# Editing a nanobody against an Amphi-Trp domain-containing protein

The target was an Amphi-Trp domain-containing protein, or possibly one domain of it, and the binder was a nanobody (VHH). All structures and binding outcomes here were computed predictions, not measurements.

Target sequence: MTEPDKEIEKKYSYNKQELIGFLDEFKTQIEAGKIEIGQEHVEIPDGNMDVEFGFKIEKGQKEIEIEIKWQK

Starting nanobody: QVQLVESGGGLVQAGDSLRLSCAASGRTSSIARVAWFRQAPGKEREFVAAITWSKGYTYYADSVRGRFTISKDNAKNTVNLRMNSLKSEDTAIYYCAAQEKLNLLNYDETDFYDYWGQGTQVTVSS

In silico complex, binder last:
Amino acid sequence: MTEPDKEIEKKYSYNKQELIGFLDEFKTQIEAGKIEIGQEHVEIPDGNMDVEFGFKIEKGQKEIEIEIKWQK
Amino acid sequence: QVQLVESGGGLVQAGDSLRLSCAASGRTSSIARVAWFRQAPGKEREFVAAITWSKGYTYYADSVRGRFTISKDNAKNTVNLRMNSLKSEDTAIYYCAAQEKLNLLNYDETDFYDYWGQGTQVTVSS
Repeated sequence: MTEPDKEIEKKYSYNKQELIGFLDEFKTQIEAGKIEIGQEHVEIPDGNMDVEFGFKIEKGQKEIEIEIKWQK
Repeated sequence: QVQLVESGGGLVQAGDSLRLSCAASGRTSSIARVAWFRQAPGKEREFVAAITWSKGYTYYADSVRGRFTISKDNAKNTVNLRMNSLKSEDTAIYYCAAQEKLNLLNYDETDFYDYWGQGTQVTVSS
């Protein structure tokens, strides 16, 4: 049995200082091995994870994207 | 348990400044984030500002960014909200709230706060 599909998404408007704070909180939770997102308690595995990091310009908008994926 | 007590509310005129304080007591070592919310009559409680307990990272609602400053006094276990350039739209009951676990995306949602103060009234007249 696979887990059901689920998506949690929230949008924020950050200045640089707020973005820095958000990223440090994210880093700290990765170090602890567990991320709290909404009602989810997402465990970060010790093993390898797939990481995609990119930059693009699309219709005049600049975007930096980070995706971290694993299945266990 | 954590107890939160707000103070510093009052009646002021538009353009004035006011400082709110939130005193935390009890098991304050369990606090991860403190936030201010406010509720105007007939409206839902809305996020104002938040600060992380350990590292002091701050977040603001767009409507108050640049006018309000949240800060923490570690020696006194107190979180302050300095409100400058007050407008009539800032009239509300201001609530202090505490979160025991940092939630990465939900720091501006009331459902994710474990402890609440009783509130302090801020009234801004023209």

Numbering is sequential along each chain, not by an antibody scheme.

The starting nanobody laid CDR2 against an acidic target helix: binder K55 and Y57 met D24, while Y59 reached E18 and E25. Binder R33 and R65 added salt bridges to E25 and E18, respectively. In CDR3, L104 rested against target F22, E25 and F26 and made a backbone hydrogen bond to strand residue E36. Binder Y107, D108 and E109 faced the target loop carrying K10, Y12 and Y14.

Each trial edited the template, meaning the best design so far.

## Trial 1

Y57F/K101Q was predicted to be tolerated, scoring about level with the template, which was kept. Binder F57 lost the hydrogen bond to target D24 but still lay against G21 and D24, while Q101 made fuller contact with target E36. The Y57 hydroxyl appeared dispensable in this pairing.

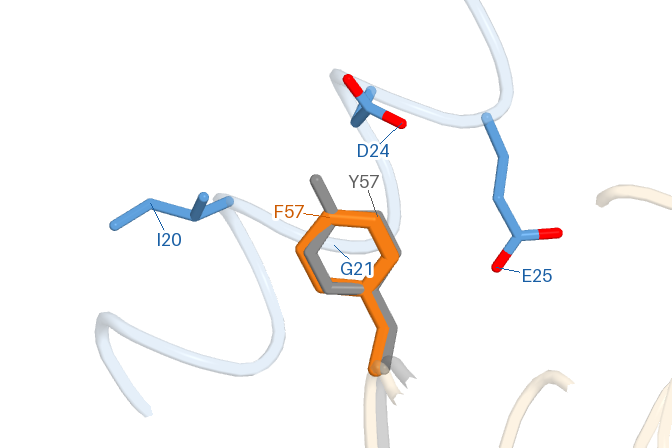
Y57F near target G21 and D24, with the old side chain gray, the new one orange and target residues blue. Dashes in these pictures mark polar contacts in a single prediction; the discussion ignores those that don't recur across predictions.

## Trial 2

Y59L/F112H was expected to leave affinity about unchanged and was not adopted. Binder L59 kept contact with target Y14 and E18 but lost tyrosine's hydrogen bonds to E25 and the F22 backbone. H112 only grazed target G38, where phenylalanine had covered G38 and Q39.

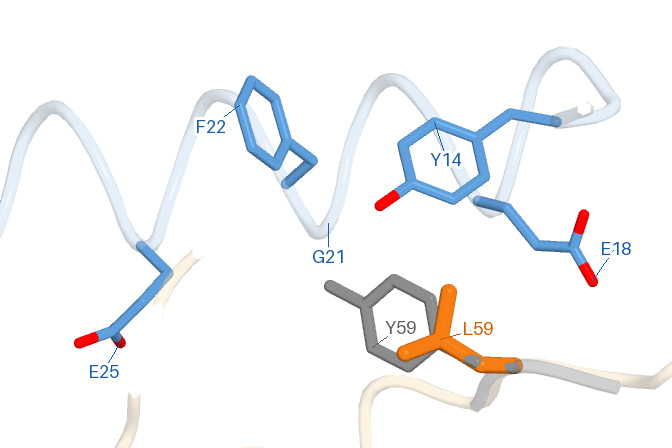
Y59L beside target Y14, E18, F22 and E25.

## Trial 3

L104I/F112I was predicted to bind worse than the template. The variant could not be placed reliably, so contacts offered no explanation. Isoleucine, which branches close to the backbone, may have fitted poorly beside target F22 and F26, but neither edit was isolated.

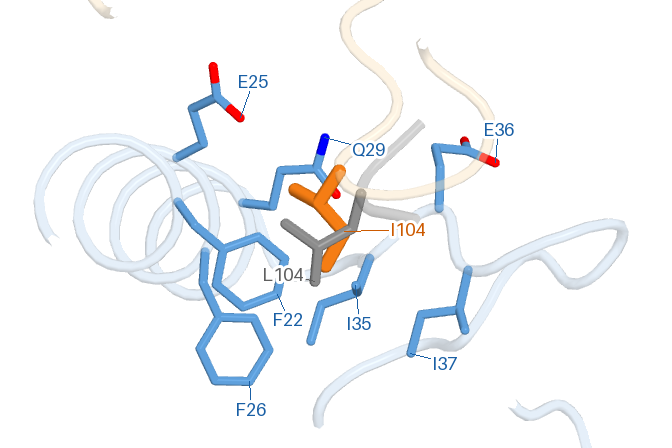
L104I with target F22, E25, F26 and E36.

## Trial 4

Y59F/N103R scored far above the template and replaced it. Binder F59 traded the hydroxyl's hydrogen bonds for nonpolar contact with target F22. R103 kept the hydrogen bond to the target G38 backbone but lost contact with I37. A positive charge plausibly suited this acidic target, although R103 formed no salt bridge here and the edits' contributions could not be separated.

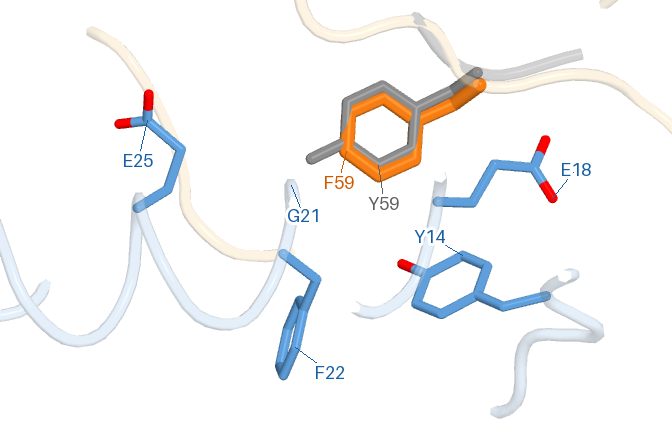
Y59F among target Y14, E18 and F22.

## Trial 5

F59K/L104F was predicted to be severely damaging. The edits put a charge where binder F59 had met target Y14, E18 and F22, and a rigid ring between the target's helix and strand. No dependable pose emerged to show what had suffered.

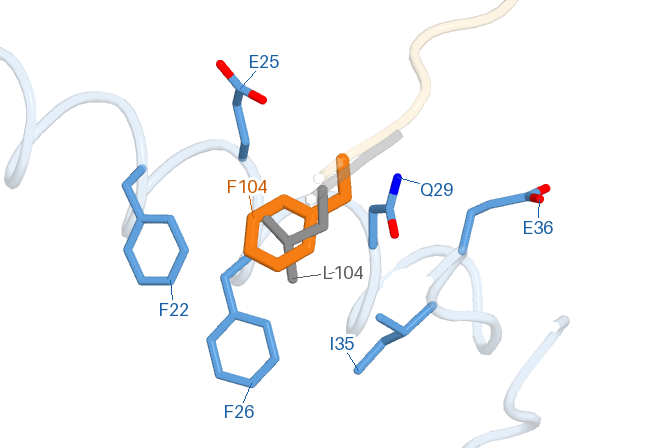
L104F with target F22, F26 and I35.

## Trial 6

L104F/Y107I scored below the template. Binder F104 retained contact with target F22, F26 and I35, but I107 lost tyrosine's hydrogen bond to target Y14 and only brushed Y12 and Y14. Binder N106 and D108 also lost hydrogen bonds to Y12, suggesting a looser hold on that loop.

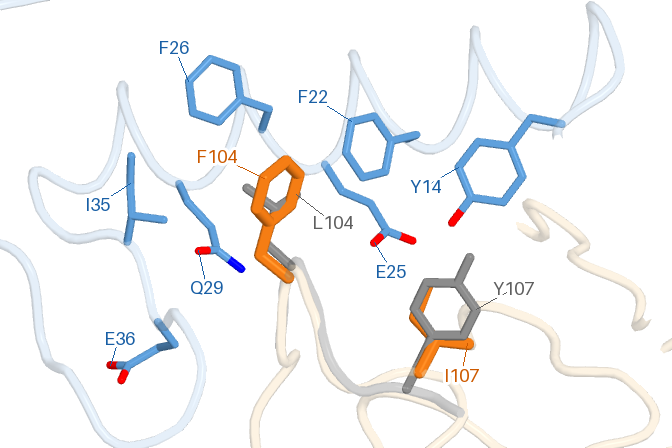
L104F/Y107I near target Y14, F22, F26 and I35.

## Trial 7

L104F/F112Q was expected to reduce affinity sharply. Glutamine replaced the binder ring that had rested on target G38 and Q39, perhaps removing support for CDR3. Without a trustworthy pose, the cause stayed uncertain.

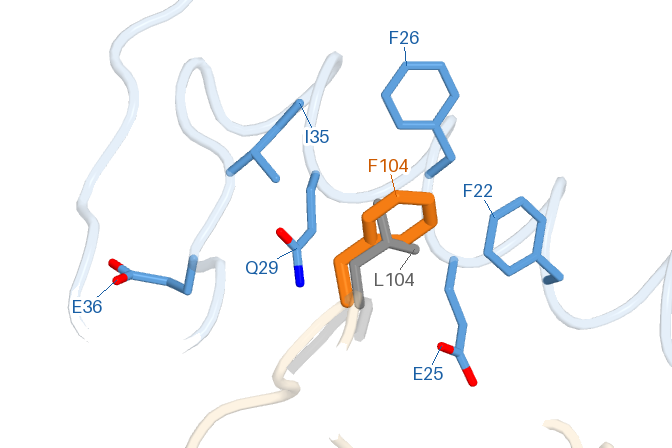
L104F beside target F22, F26 and E36.

## Trial 8

With K55R/Y107I, the nanobody was predicted to bind much worse. In the template, binder K55 had bonded to target D24 and T28, and Y107 to target Y14. Arginine preserved the charge, whereas isoleucine removed a ring and hydroxyl, but the placement was too uncertain to assign blame.

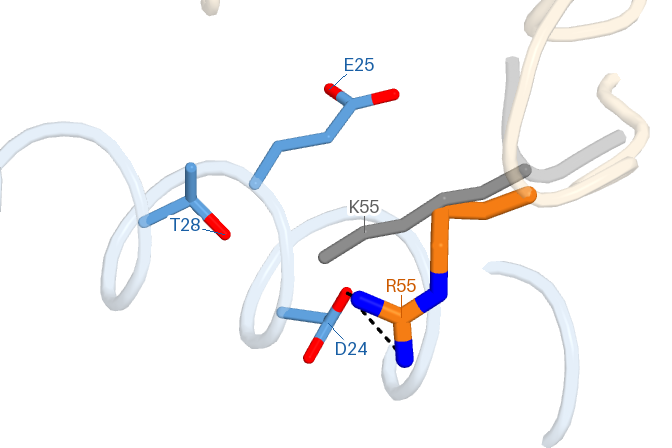
K55R near target D24, E25 and T28.

## Trial 9

L104F/N106T was predicted to be advantageous and became the template. Binder F104 kept leucine's contacts, extended to target Q29 and I37, and added a backbone hydrogen bond to G38. T106 gave up asparagine's bonds to target Y12 and G38, while binder K101 and R103 gained salt bridges to target E36.

Every earlier variant with L104F had retained N106 and scored lower. The compact threonine may have let CDR3 settle along the strand in a way that accommodated the ring.

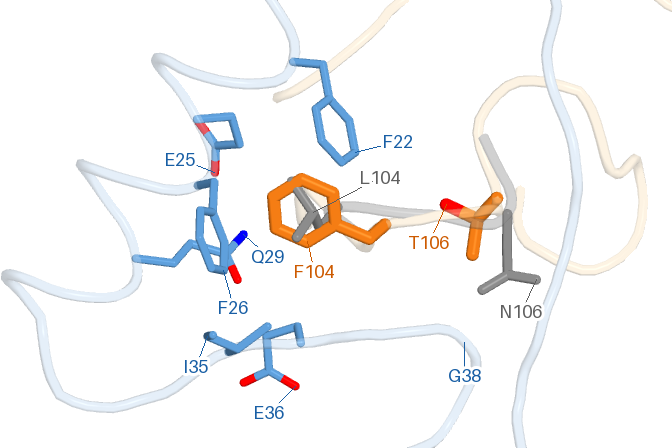
L104F/N106T with target F22, F26, Q29, E36 and G38.

## Trial 10

T106F/Y107V scored far below the template. Binder F106 spread across target I8, K10, I37 and G38, but V107 scarcely reached Y12 and Y14. Binder R103 also lost its salt bridge to target E36, and K55 its hydrogen bond to T28. The added contact apparently did not compensate.

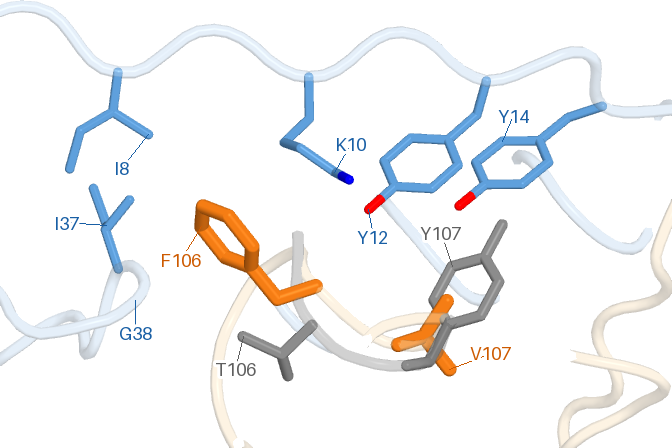
T106F/Y107V among target I8, K10, Y12, Y14 and I37.

## Trial 11

L102P/T106L was predicted to be strongly damaging. Binder P102 lost leucine's contact with target E25, while L106 reached target K10 and Y12. The R103 bridge to target E36 and the K55 bond to target T28 vanished again. Bulk at 106 may have shifted the binder, although proline's backbone constraint could also have contributed.

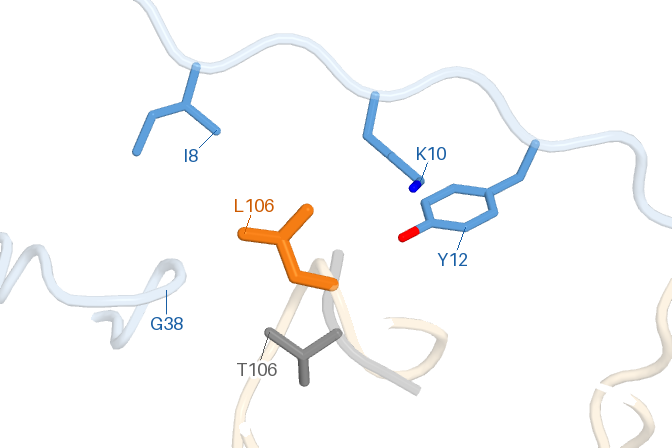
T106L near target K10, Y12 and G38.

## Trial 12

F59K/Y107I was expected to enhance affinity, and both edits were carried forward. Binder K59 still lay along target Y14 and E18, adding a salt bridge to E18 and a hydrogen bond to the S13 backbone. I107 rested on target Y12 but gave up Y14.

Lysine's long, charged side chain plausibly suited this aromatic and acidic patch. Both edits had appeared in lower-scoring variants, so their value seemed to depend on context.

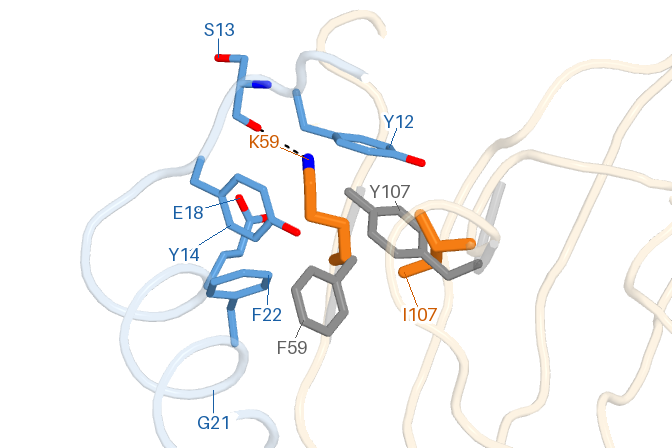
F59K/Y107I beside target Y12, S13, Y14 and E18.

## Trial 13

K59Y/R103N, which restored the starting residues, was predicted to bind far worse. Binder Y59 recovered its hydrogen bonds to target F22 and E25, and N103 lay along target E36 to G38. However, their salt bridges to E18 and E36 were gone, suggesting that charge mattered more here than the recovered contacts.

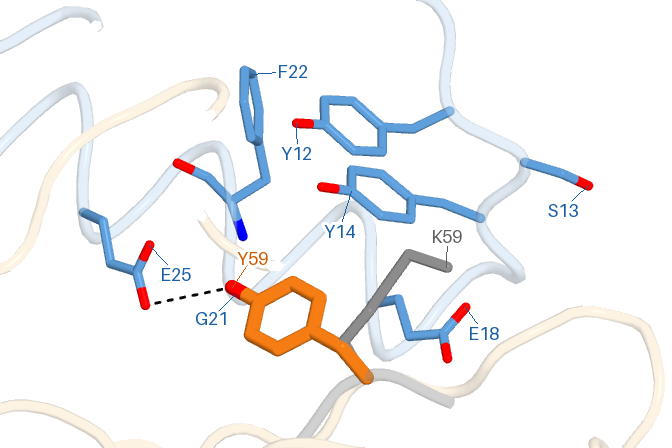
K59Y with target Y14, E18, F22 and E25.

## Trial 14

For K59E/R103Y, a large reduction in affinity was expected. Binder E59 hydrogen-bonded to target Y14 but lost E18, probably through charge repulsion. Y103 touched target E36 without arginine's salt bridge or its bond to G38. Binder L105 and D108 also lost hydrogen bonds to target Y12.

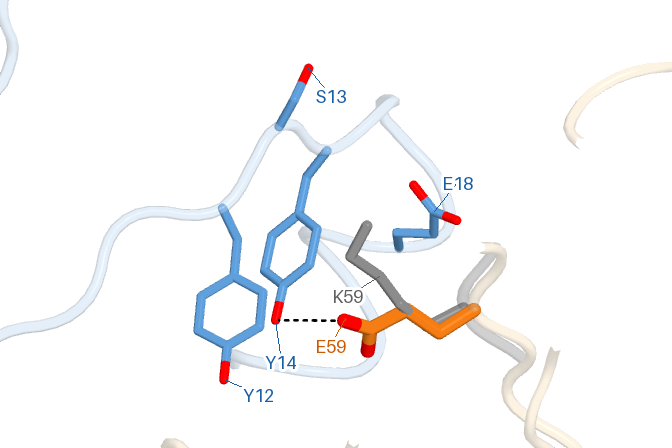
K59E near target S13, Y14 and E18.

## Trial 15

Y57R/F104W scored far below the template and yielded no reliable pose. Tryptophan may have been too large for the space between the target's helix and strand. Arginine also removed the binder ring lying over target G21, so the cause was unresolved.

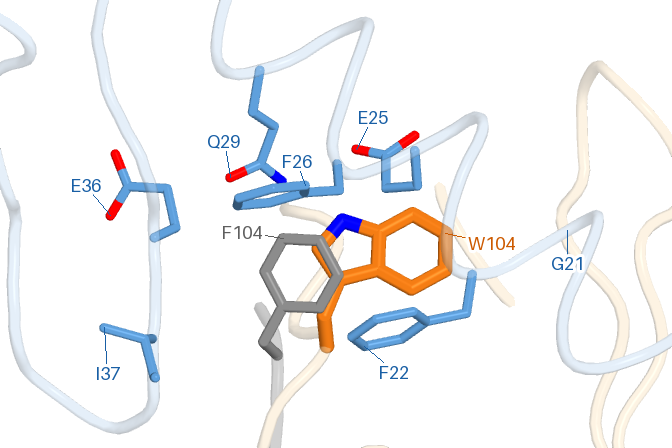
F104W laid onto the earlier design's pose, near target F22, F26, Q29 and I37.

## Trial 16

F104V/L105V was predicted to be highly damaging. No credible placement was found, leaving the new contacts unknown. Short, branched valines probably could not span the target surface that these binder residues had covered, including F22, F26, I8 and I37.

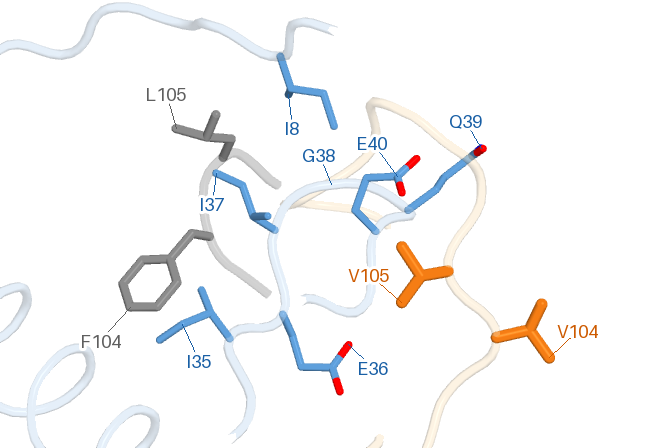
F104V/L105V laid onto the earlier design's pose, near target I8, I35, E36 and I37.

## Trial 17

K59L/L105F was predicted to bind much worse, and the template stood. Binder L59 kept contact with target Y14 and E18 but lost lysine's salt bridge and hydrogen bond. F105 touched the same target residues as leucine without the backbone hydrogen bond to Y12. L59 had been tolerated in trial 2, but there it had replaced tyrosine, with no salt bridge to lose.

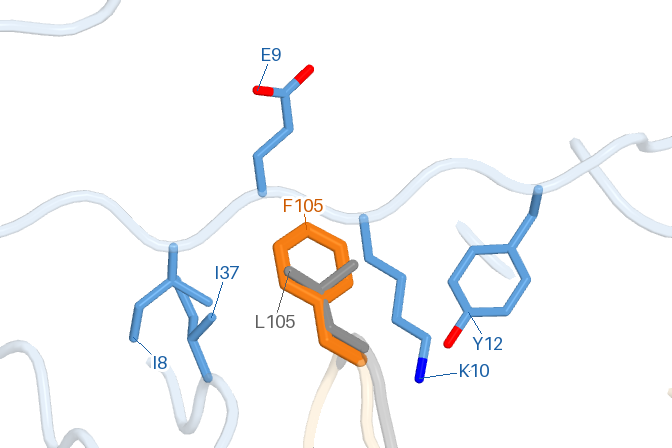
L105F among target I8, E9, K10, Y12 and I37.

## The final design

The best design came from trial 12. It carried Y59K/N103R/L104F/N106T/Y107I and was predicted to bind far better than the start, with a confidently modelled interface.

Final nanobody: QVQLVESGGGLVQAGDSLRLSCAASGRTSSIARVAWFRQAPGKEREFVAAITWSKGYTKYADSVRGRFTISKDNAKNTVNLRMNSLKSEDTAIYYCAAQEKLRFLTIDETDFYDYWGQGTQVTVSS

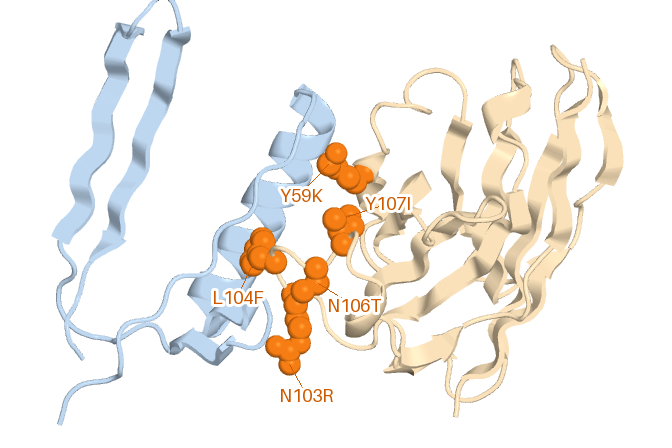
The final complex, with the target pale blue, the binder pale orange and side chains that differ from the start as orange spheres.

## What this target wants from a binder

The predictions favored a hydrophobic CDR3 center, with binder F104 between the target's helix and strand, backbone-bonded to E36 and G38, and L105 against the neighboring loop. Phenylalanine at 104 was favored only alongside a compact T106.

Around that center they favored complementary charges: binder K55 at target D24, K59 and R65 at E18, and K101 and R103 at E36. Binder D108 and E109 paired with target K10 but were never varied. Rings at binder 57 and 112 covered target G21 and G38, while I107 sufficed against Y12 when K59 and T106 were present.

The predictions argued against bulk at binder 106, tryptophan at 104, beta-branched residues at 104 and 105, and removing the positive charges at 59 and 103. Because edits came in pairs, these preferences are best treated as combinations, and a residue disfavored in one context may merit another trial once its neighbors change.